The nanobody covered a patch of the ribonuclease P protein component from Planctomycetota where exposed β-strands meet a helix and neighboring loops. This surface combined aromatic and aliphatic side chains with small polar groups and positive charges, and the starting design reached it through its third complementarity-determining loop, CDR3. All structures and effects on binding described here were predicted by computation, and none was measured.

Target sequence: MTARMRFPKTRRLSGNKAFDAVFAAKRSASNRLLVVYALKNSLSYSRLGISVSRRIGSAVRRNRIKRLIREAFRLERDQLPAGYDFVCVARASEKPLLADYRKALVTVAARAIASKASPRREKNTPEG

Starting nanobody sequence: QVQLQESGGGLVQAGGSLTLSCAVSGLTFSDSYMGWFRQAPGKEREFVAAISRDGGSTYYTDSVKGRFTISRDNAKNTVFLQMNSLKPEDTAVYYCAAVNLDLEDLWYEKRLYHYWGQGTQVTVSS

The predicted pose of the binder on its target:
């Protein structure tokens, strides 16, 4: 089959406004590695934004974790739903491997999409 | 609907004490992570303190450690912030925040808190 899939930079969610919109949807799930927020977009593909716990430490280590999660997202493209903006918040954990992030991302993103945000906060301006 | 109502703010002299309360309704309080944040004029809202769902873990920003104590009473659906040895730099609007999500090491991140109160003013005079 295909040996490797490319993940162009256009699949990256960037900017405070885009991150804030995904967080505000409150559609989330978590495990010990990740918290994932999801927001349906109008594209034929999904985008990923990454935030890393400050307790992970140095910028070098945080950037390595971001690269691992981007690679996991690229590799699991076919297992992940299309048409969502995801924000993934990486938790502090001891020495996670790429395989751990691949499993966590697929599992937690699916649970985030399946979650139903309560409309209680949205009584004046319902979300979408 | 989820509502968070802060009370207990006011004017106090430096060195004094205040207790803030936040009454919570519309969510399962025993499953909530609770936090206190504050916003001084012209500054971003900043983390002050957080408490885990069962009250077993508490977290504080460095500038309040040893002076502030967060606690919760799950029977009354209320979270508290005991503020002792108050300083003028503690002057801010204090906000209660909640989420039904296990934050663990992410307790400082305001974007993960889904529900917020209206805030209560604390003013510490020198």
């Amino acid at each position: 089959m295909t040996a490797r899939m490319r993940f162009p930079k256009t699949r990256r969610l960037s900017g405070n406004k885009a991150f804030d919109a995904v967080f505000a949807a409150k559609r989330s799930a978590s495990n010990r590695l990740l918290v994932v927020y999801a927001l349906k977009n109008s594209l034929s593909y999904s985008r990923l934004g990454i935030s890393v716990s400050r307790r992970i430490g140095s910028a070098v280590r945080r950037n390595r974790i971001k690269r691992l999660i981007r690679e996991a997202f690229r590799l699991e493209r076919d297992q992940l739903p299309a048409g969502y903006d995801f924000v993934c918040v990486a938790r502090a954990s001891e020495k996670p491997l790429l395989a751990d992030y691949r499993k966590a991302l697929v599992t937690v993103a699916a649970r985030a999409i399946a979650s139903k945000a309560s409309p209680r906060r949205e009584k004046n301006t319902p979300e979408g | 609907q989820v509502q968070l109502q802060e009370s207990g703010g006011g004017l106090v002299q430096a060195g004094g004490s205040l207790t803030l309360s936040c009454a919570v309704s519309g969510l399962t309080f025993s499953d909530s992570y609770m936090g206190w944040f504050r916003q001084a004029p012209g500054k971003e809202r900043e983390f002050v303190a957080a408490i885990s769902r069962d009250g077993g873990s508490t977290y504080y920003t460095d500038s309040v450690k040893g002076r502030f104590t967060i606690s919760r009473d799950n029977a009354k659906n209320t979270v508290f912030l005991q503020m002792n040895s108050l300083k003028p730099e503690d002057t801010a609007v204090y906000y209660c925040a909640a989420v039904n999500l296990d934050l663990e090491d992410l307790w400082y991140e305001k974007r993960l808190y889904h529900y917020w109160g209206q805030g209560t003013q604390v003013t510490v005079s020198s």

Residues are numbered sequentially along each chain, without an antibody numbering scheme. Each round mutated the running best, initially the starting design, and was compared with it.

## Round 1: W107A

Computed binding went up with W107A in CDR3. The binder's Trp107 had only grazed target Arg55, and alanine made no lasting contact. Elsewhere, binder Leu106 gained packing against target Val35, and binder Arg111 formed a hydrogen bond to target Ser51. In exchange, target Ser53 lost its contacts with binder Asp105 and Leu106, and binder Tyr108 lost a hydrogen bond to the backbone of target Arg54. Removing a bulky, little-used ring may have let the loop settle more favorably. Ala107 was carried forward.

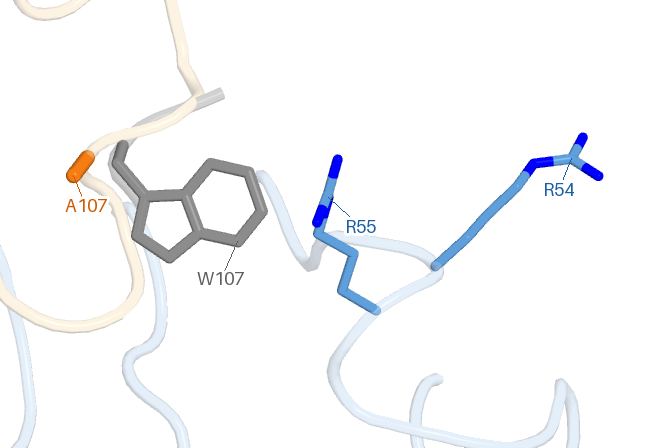
W107A beside target Arg54 and Arg55, with the old side chain in gray, the new one in orange and target residues in blue. The close-ups each come from a single predicted structure, whose polar contacts are dashed; a bond that most other predictions lack is treated as absent in the text.

## Round 2: E109I

E109I, also in CDR3, was predicted to weaken binding. Neither side chain held a steady contact with the target, yet the pose moved. Binder Arg111 traded its hydrogen bond to target Ser51 for a salt bridge with target Asp20, and binder Tyr115 gained a hydrogen bond to target Ser118. An acid at this position may have helped to shape the loop or to complement the basic surface from a distance. The mutation was dropped.

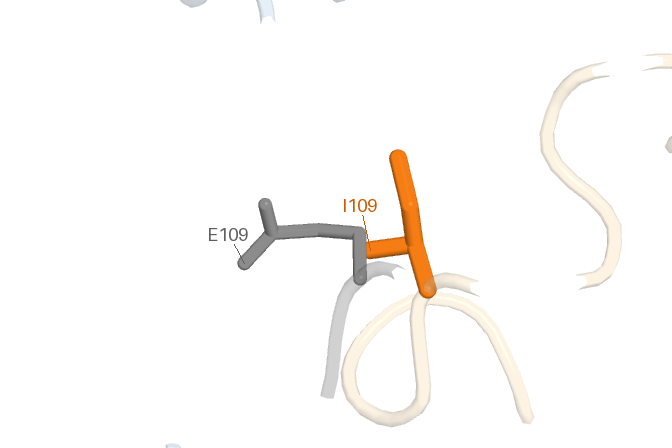
E109I, with no target residue close enough to be drawn.

## Round 3: E104Y

The CDR3 mutation E104Y sent computed binding down. Glutamate and tyrosine both made only marginal contact with target Arg91, so the contacts offered little explanation. A plausible cost was the loss of negative charge near the arginine, which can attract a carboxylate even without a close pairing. Glu104 stayed.

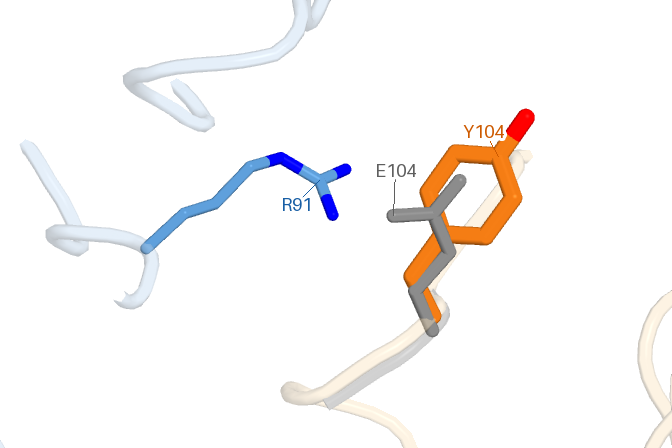
E104Y next to target Arg91.

## Round 4: L101G and L103Q

Together, L101G and L103Q were predicted to weaken binding sharply. In CDR3, Leu101 had rested against target Ser28 and Ala29, while the backbone of Leu103 had formed a hydrogen bond with target Arg91. The double mutant could not be placed reliably on the target. Glycine removes a packing side chain and adds flexibility, and glutamine replaces a hydrophobic group with a polar one. Either could have unsettled the loop, and both were discarded.

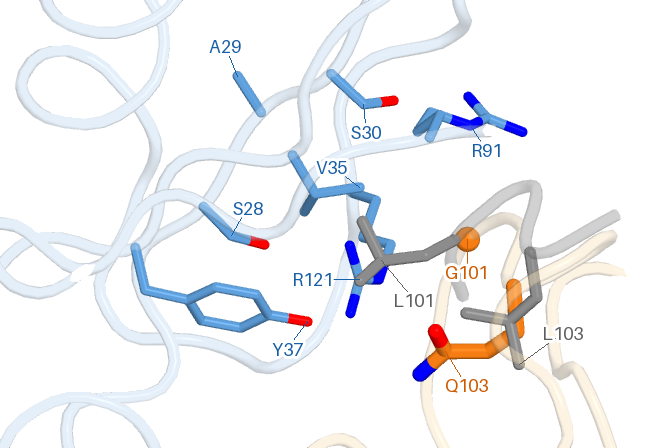
L101G and L103Q among target Ser28, Ala29, Val35, Tyr37 and Arg91.

## Round 5: L103Q and D105N

When L103Q was paired with D105N, computed binding went down steeply. Beside the backbone bond from Leu103, binder Asp105 had made a salt bridge with target Arg91, packed against target Ala92 and hydrogen-bonded to that residue's backbone. Again no dependable pose emerged. Asparagine resembles aspartate in shape but lacks the charge for a salt bridge. L103Q had now appeared in two such losses, but never alone, so its share remained unknown. The running best was unchanged.

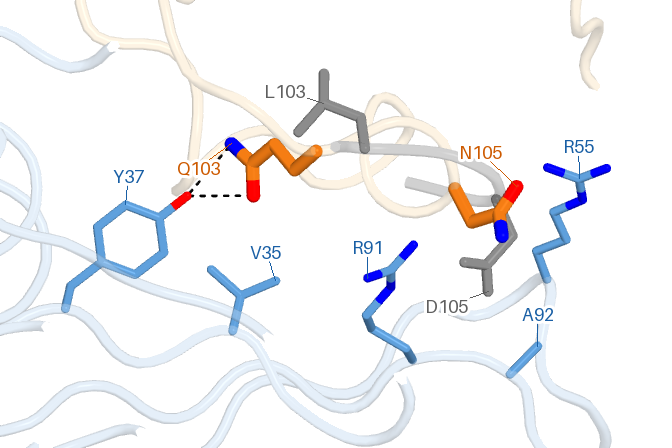
L103Q and D105N near target Val35, Tyr37, Arg91 and Ala92.

## Round 6: R53E

Reversing a charge in CDR2 with R53E was predicted to weaken binding. The binder's residue 53 had no persistent target contact as either arginine or glutamate, and the contacts did not account for the result. Adding negative charge was evidently no general recipe for this basic target. The arginine was retained.

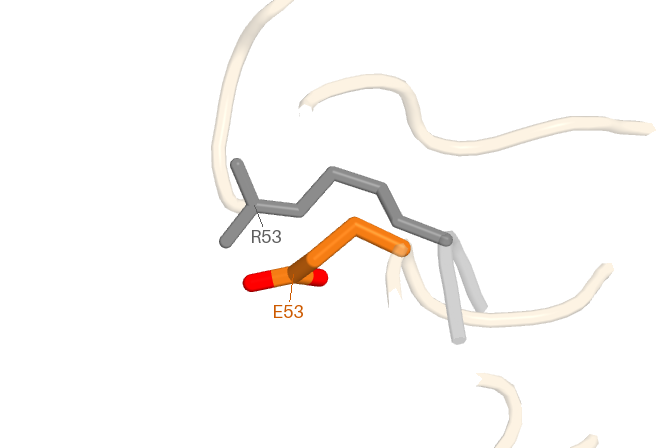
R53E in the binder, with no target residue near enough to appear.

## Round 7: H114D

Computed binding went down by a wide margin with H114D, near the end of CDR3. Binder His114 had packed against target Lys26 and Tyr37, with a hydrogen bond to the tyrosine and another from its own backbone to the lysine. Aspartate kept only the packing on Lys26, although binder Leu112 gained contact with target Val89. The histidine ring probably supplied a flat surface and a well-placed polar atom that a short carboxylate could not replace, even beside a lysine. His114 remained.

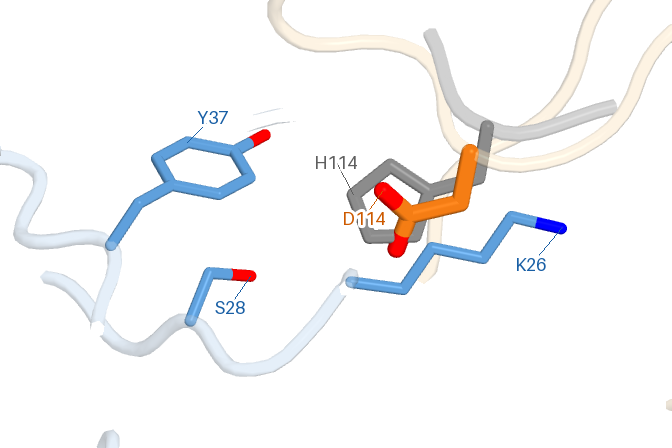
H114D beside target Lys26, Ser28 and Tyr37.

## Round 8: L101F

L101F was predicted to strengthen binding. Where the CDR3 leucine had touched target Ser28 and Ala29, phenylalanine lay against target Ser30 and Val35, and binder Leu112 picked up packing on target Val89. The larger ring appeared to reach a more hydrophobic part of the sheet, where covering a valine would be favorable. Phe101 joined Ala107 in the running best.

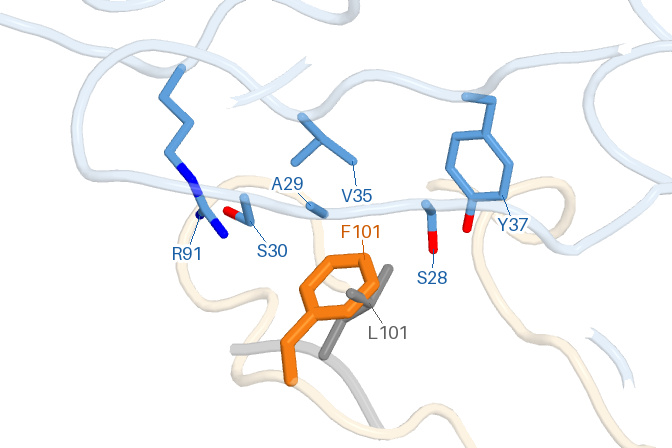
L101F against target Ser28, Ala29, Ser30 and Val35.

## Round 9: T28L and E109D

With T28L in CDR1 and E109D in CDR3, computed binding went up. Neither original residue had made a steady contact. Binder Leu28 now packed against target Arg120 and Glu122, in a loop near the target's C-terminus, and formed a backbone-to-backbone hydrogen bond with Arg120. Binder Tyr115 also came to rest on target Pro119. Asp109 only brushed target Val89, but preserved the negative charge that isoleucine had removed. The gain could not be assigned to either mutation, and both were carried forward.

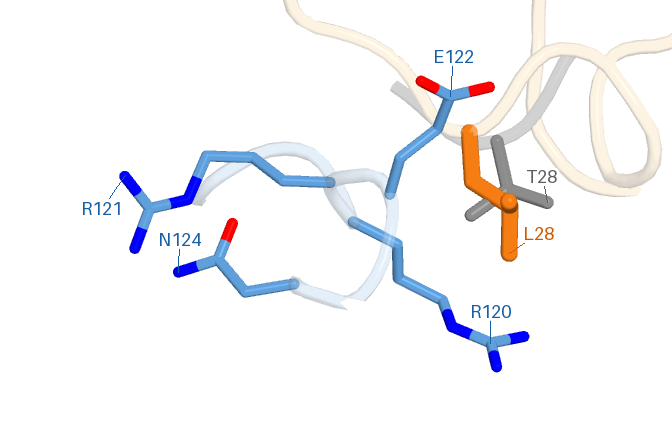
T28L alongside target Arg120, Arg121, Glu122 and Asn124.

## Round 10: D105N

On its own, D105N was predicted to weaken binding greatly. Binder Asp105 had packed on target Arg91, formed a salt bridge with it and bonded to the backbone of target Ala92. With asparagine the pose shifted, leaving the residue in faint contact with target Phe23. Since the two side chains are nearly the same size, the charge was probably what had anchored this part of CDR3. This mutation might also have sufficed for the loss in round 5. It was rejected.

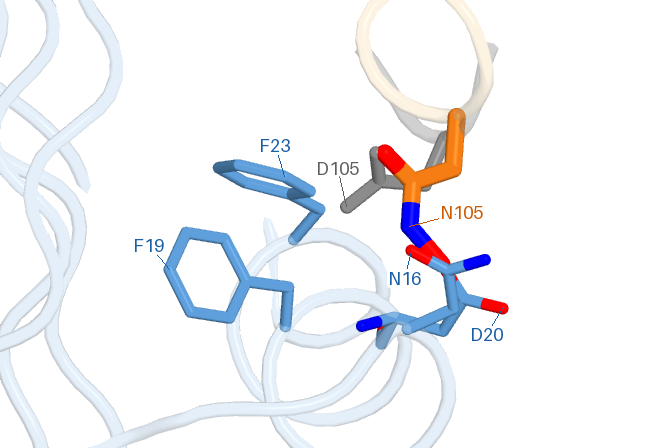
D105N, with the old binder laid onto the new pose, near target Asn16, Phe19, Asp20 and Phe23.

## Round 11: D102T and L112M

The CDR3 pair D102T and L112M drove computed binding far down. Thr102 preserved the backbone hydrogen bond to target Arg91. Met112 still packed against target Phe23, Tyr37 and Val89, but lacked the leucine's backbone hydrogen bond to Tyr37. Binder Phe101 lost contact with target Ser30, while binder Asp105 gained packing on target Ala92. The cost may have come from removing an acid near Arg91, from placing a more flexible side chain on the hydrophobic patch, or from both. Neither mutation was kept.

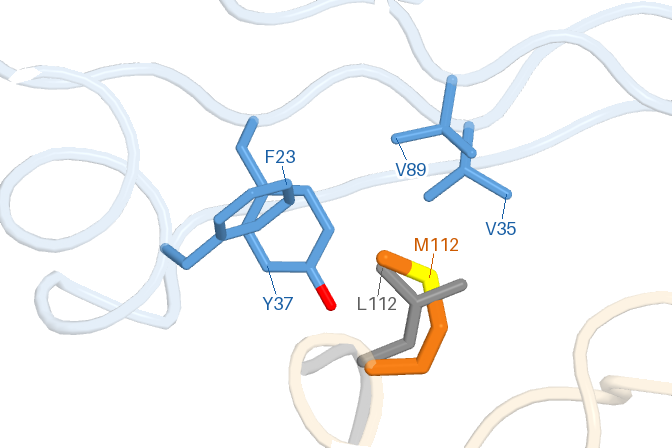
L112M against target Phe23, Val35, Tyr37 and Val89.

## Round 12: L106F

Computed binding went down heavily after L106F. The CDR3 leucine had fitted against target Val35, Val89 and Arg91, whereas phenylalanine lay on target Val52, Ser53, Val89 and Ala90. Binder Asp105 lost its salt bridge with Arg91 and gained packing on target Arg55. Binder Tyr108 lost both its hydrogen bond to Ser53 and its packing on Arg55. The ring was apparently too bulky for the leucine's place and displaced its neighbors, so Leu106 was retained.

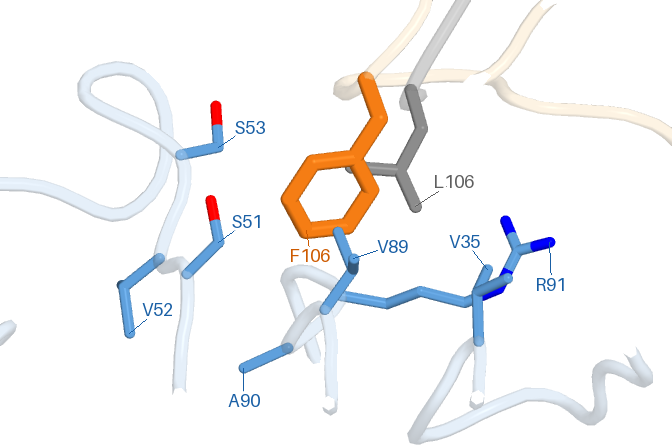
L106F among target Val35, Val52, Ser53, Val89, Ala90 and Arg91.

## Round 13: L27Y

L27Y in CDR1 left computed binding about the same. Leucine and tyrosine each packed against target Pro119, which suggested that either nonpolar surface could serve and that the hydroxyl added little. The running best kept Leu27.

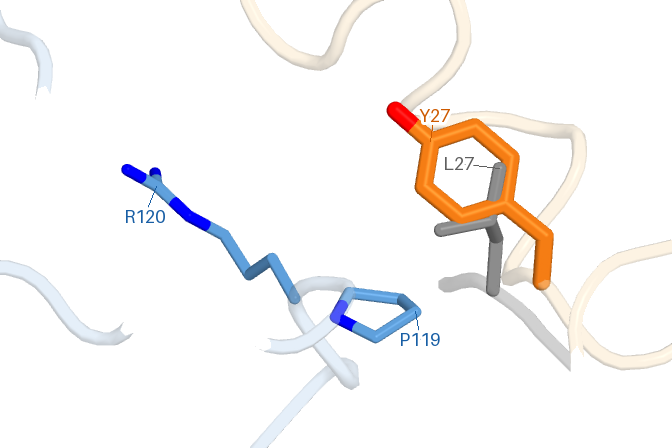
L27Y beside target Pro119 and Arg120.

## Round 14: D31N and L103F

D31N in CDR1, combined with L103F in CDR3, was predicted to weaken binding severely. Binder Asp31 had packed against target Arg120 and formed a salt bridge with it, while asparagine held no stable contact. Phe103 lost the backbone hydrogen bond to target Arg91 and scarcely reached that residue, and binder Leu106 lost its packing there too. Contacts with two arginines were thus disrupted at once, and the effects could not be separated. Both mutations were set aside.

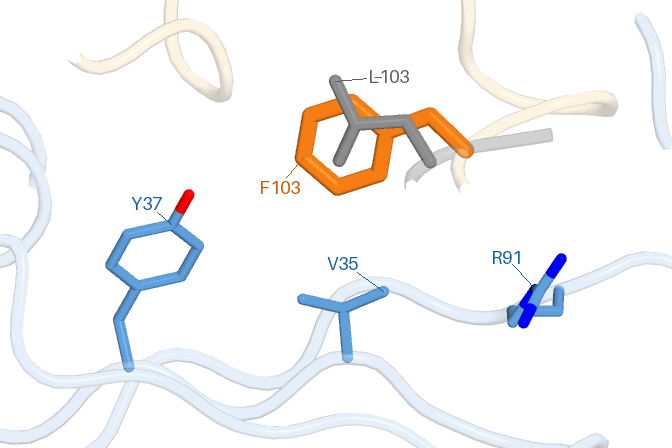
L103F near target Val35, Tyr37 and Arg91.

## Round 15: D105E

Computed binding held roughly steady with D105E. The glutamate kept the salt bridge to target Arg91 and the hydrogen bond to the backbone of target Ala92, while its packing moved from Arg91 to Ala92. Set beside D105N, this implied that charge mattered more than side-chain length at this position. With no clear gain, Asp105 stayed.

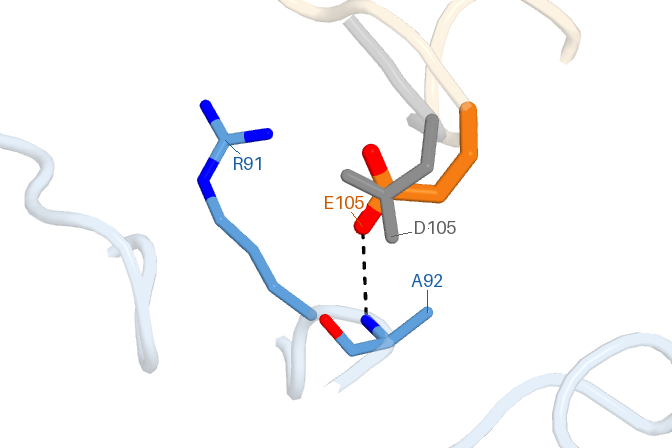
D105E next to target Arg91 and Ala92.

## Round 16: L28D

No appreciable change in binding was predicted for L28D. The CDR1 aspartate lost the leucine's packing on target Arg120 and Glu122 and its backbone bond to Arg120, and binder Tyr115 no longer rested on target Pro119. These contacts therefore seemed dispensable, which cautioned against crediting them with the gain in round 9. Leu28 was left in place.

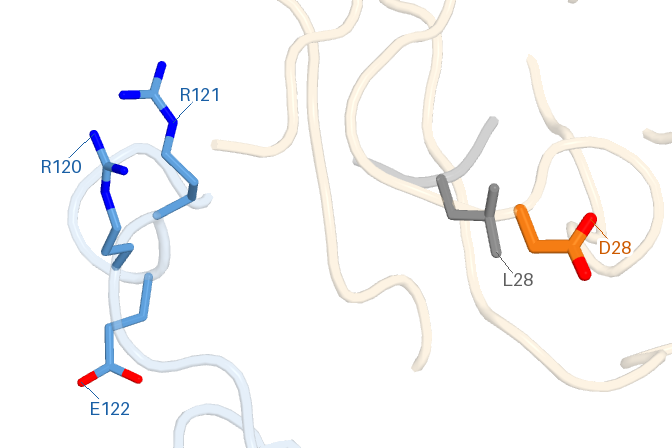
L28D beside target Arg120, Arg121 and Glu122.

## The final design and what the target favored

The best design overall came from round 9 and carried T28L, L101F, W107A and E109D. Its computed binding was far above that of the starting nanobody, and its interface was predicted with confidence.

Final nanobody sequence: QVQLQESGGGLVQAGGSLTLSCAVSGLLFSDSYMGWFRQAPGKEREFVAAISRDGGSTYYTDSVKGRFTISRDNAKNTVFLQMNSLKPEDTAVYYCAAVNFDLEDLAYDKRLYHYWGQGTQVTVSS

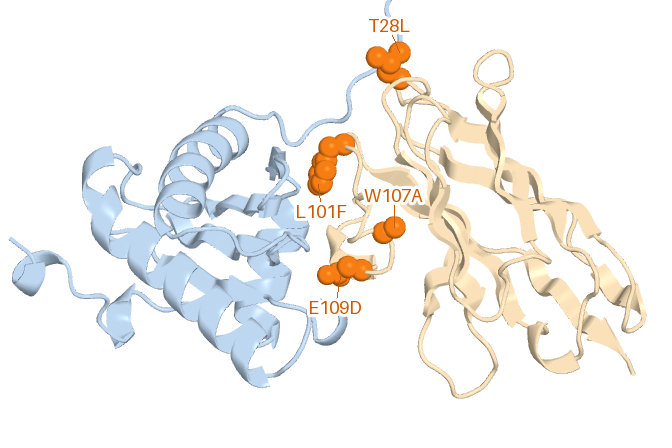
The whole final complex, with the target in pale blue, the binder in pale orange and the side chains that differ from the start as orange spheres.

The predictions favored a binder that surrounded target Arg91 with acids and backbone hydrogen bonds. Binder position 105 needed a carboxylate, either aspartate or glutamate. Glu104 added another salt bridge in the final model, and the backbones of Asp102 and Leu103 bonded to the same arginine. Binder Asp31 paired with target Arg120, although its contribution was never isolated, and an acid was preferred to isoleucine at binder position 109.

On the hydrophobic face, the predictions favored side chains sized to their sites: phenylalanine at binder position 101 over target Val35, leucine at 106 against target Val35 and Val89, and alanine in place of tryptophan at 107. Binder Leu112 covered target Phe23, Tyr37 and Val89, while the ring and hydrogen bonds of binder His114 suited target Lys26 and Tyr37. Binder positions 27 and 28 tolerated the substitutions tried. The changes to avoid were neutralizing the acids near target Arg91, putting a bulky ring at binder position 106, and introducing acids at binder positions 53 or 114 merely because the target is basic.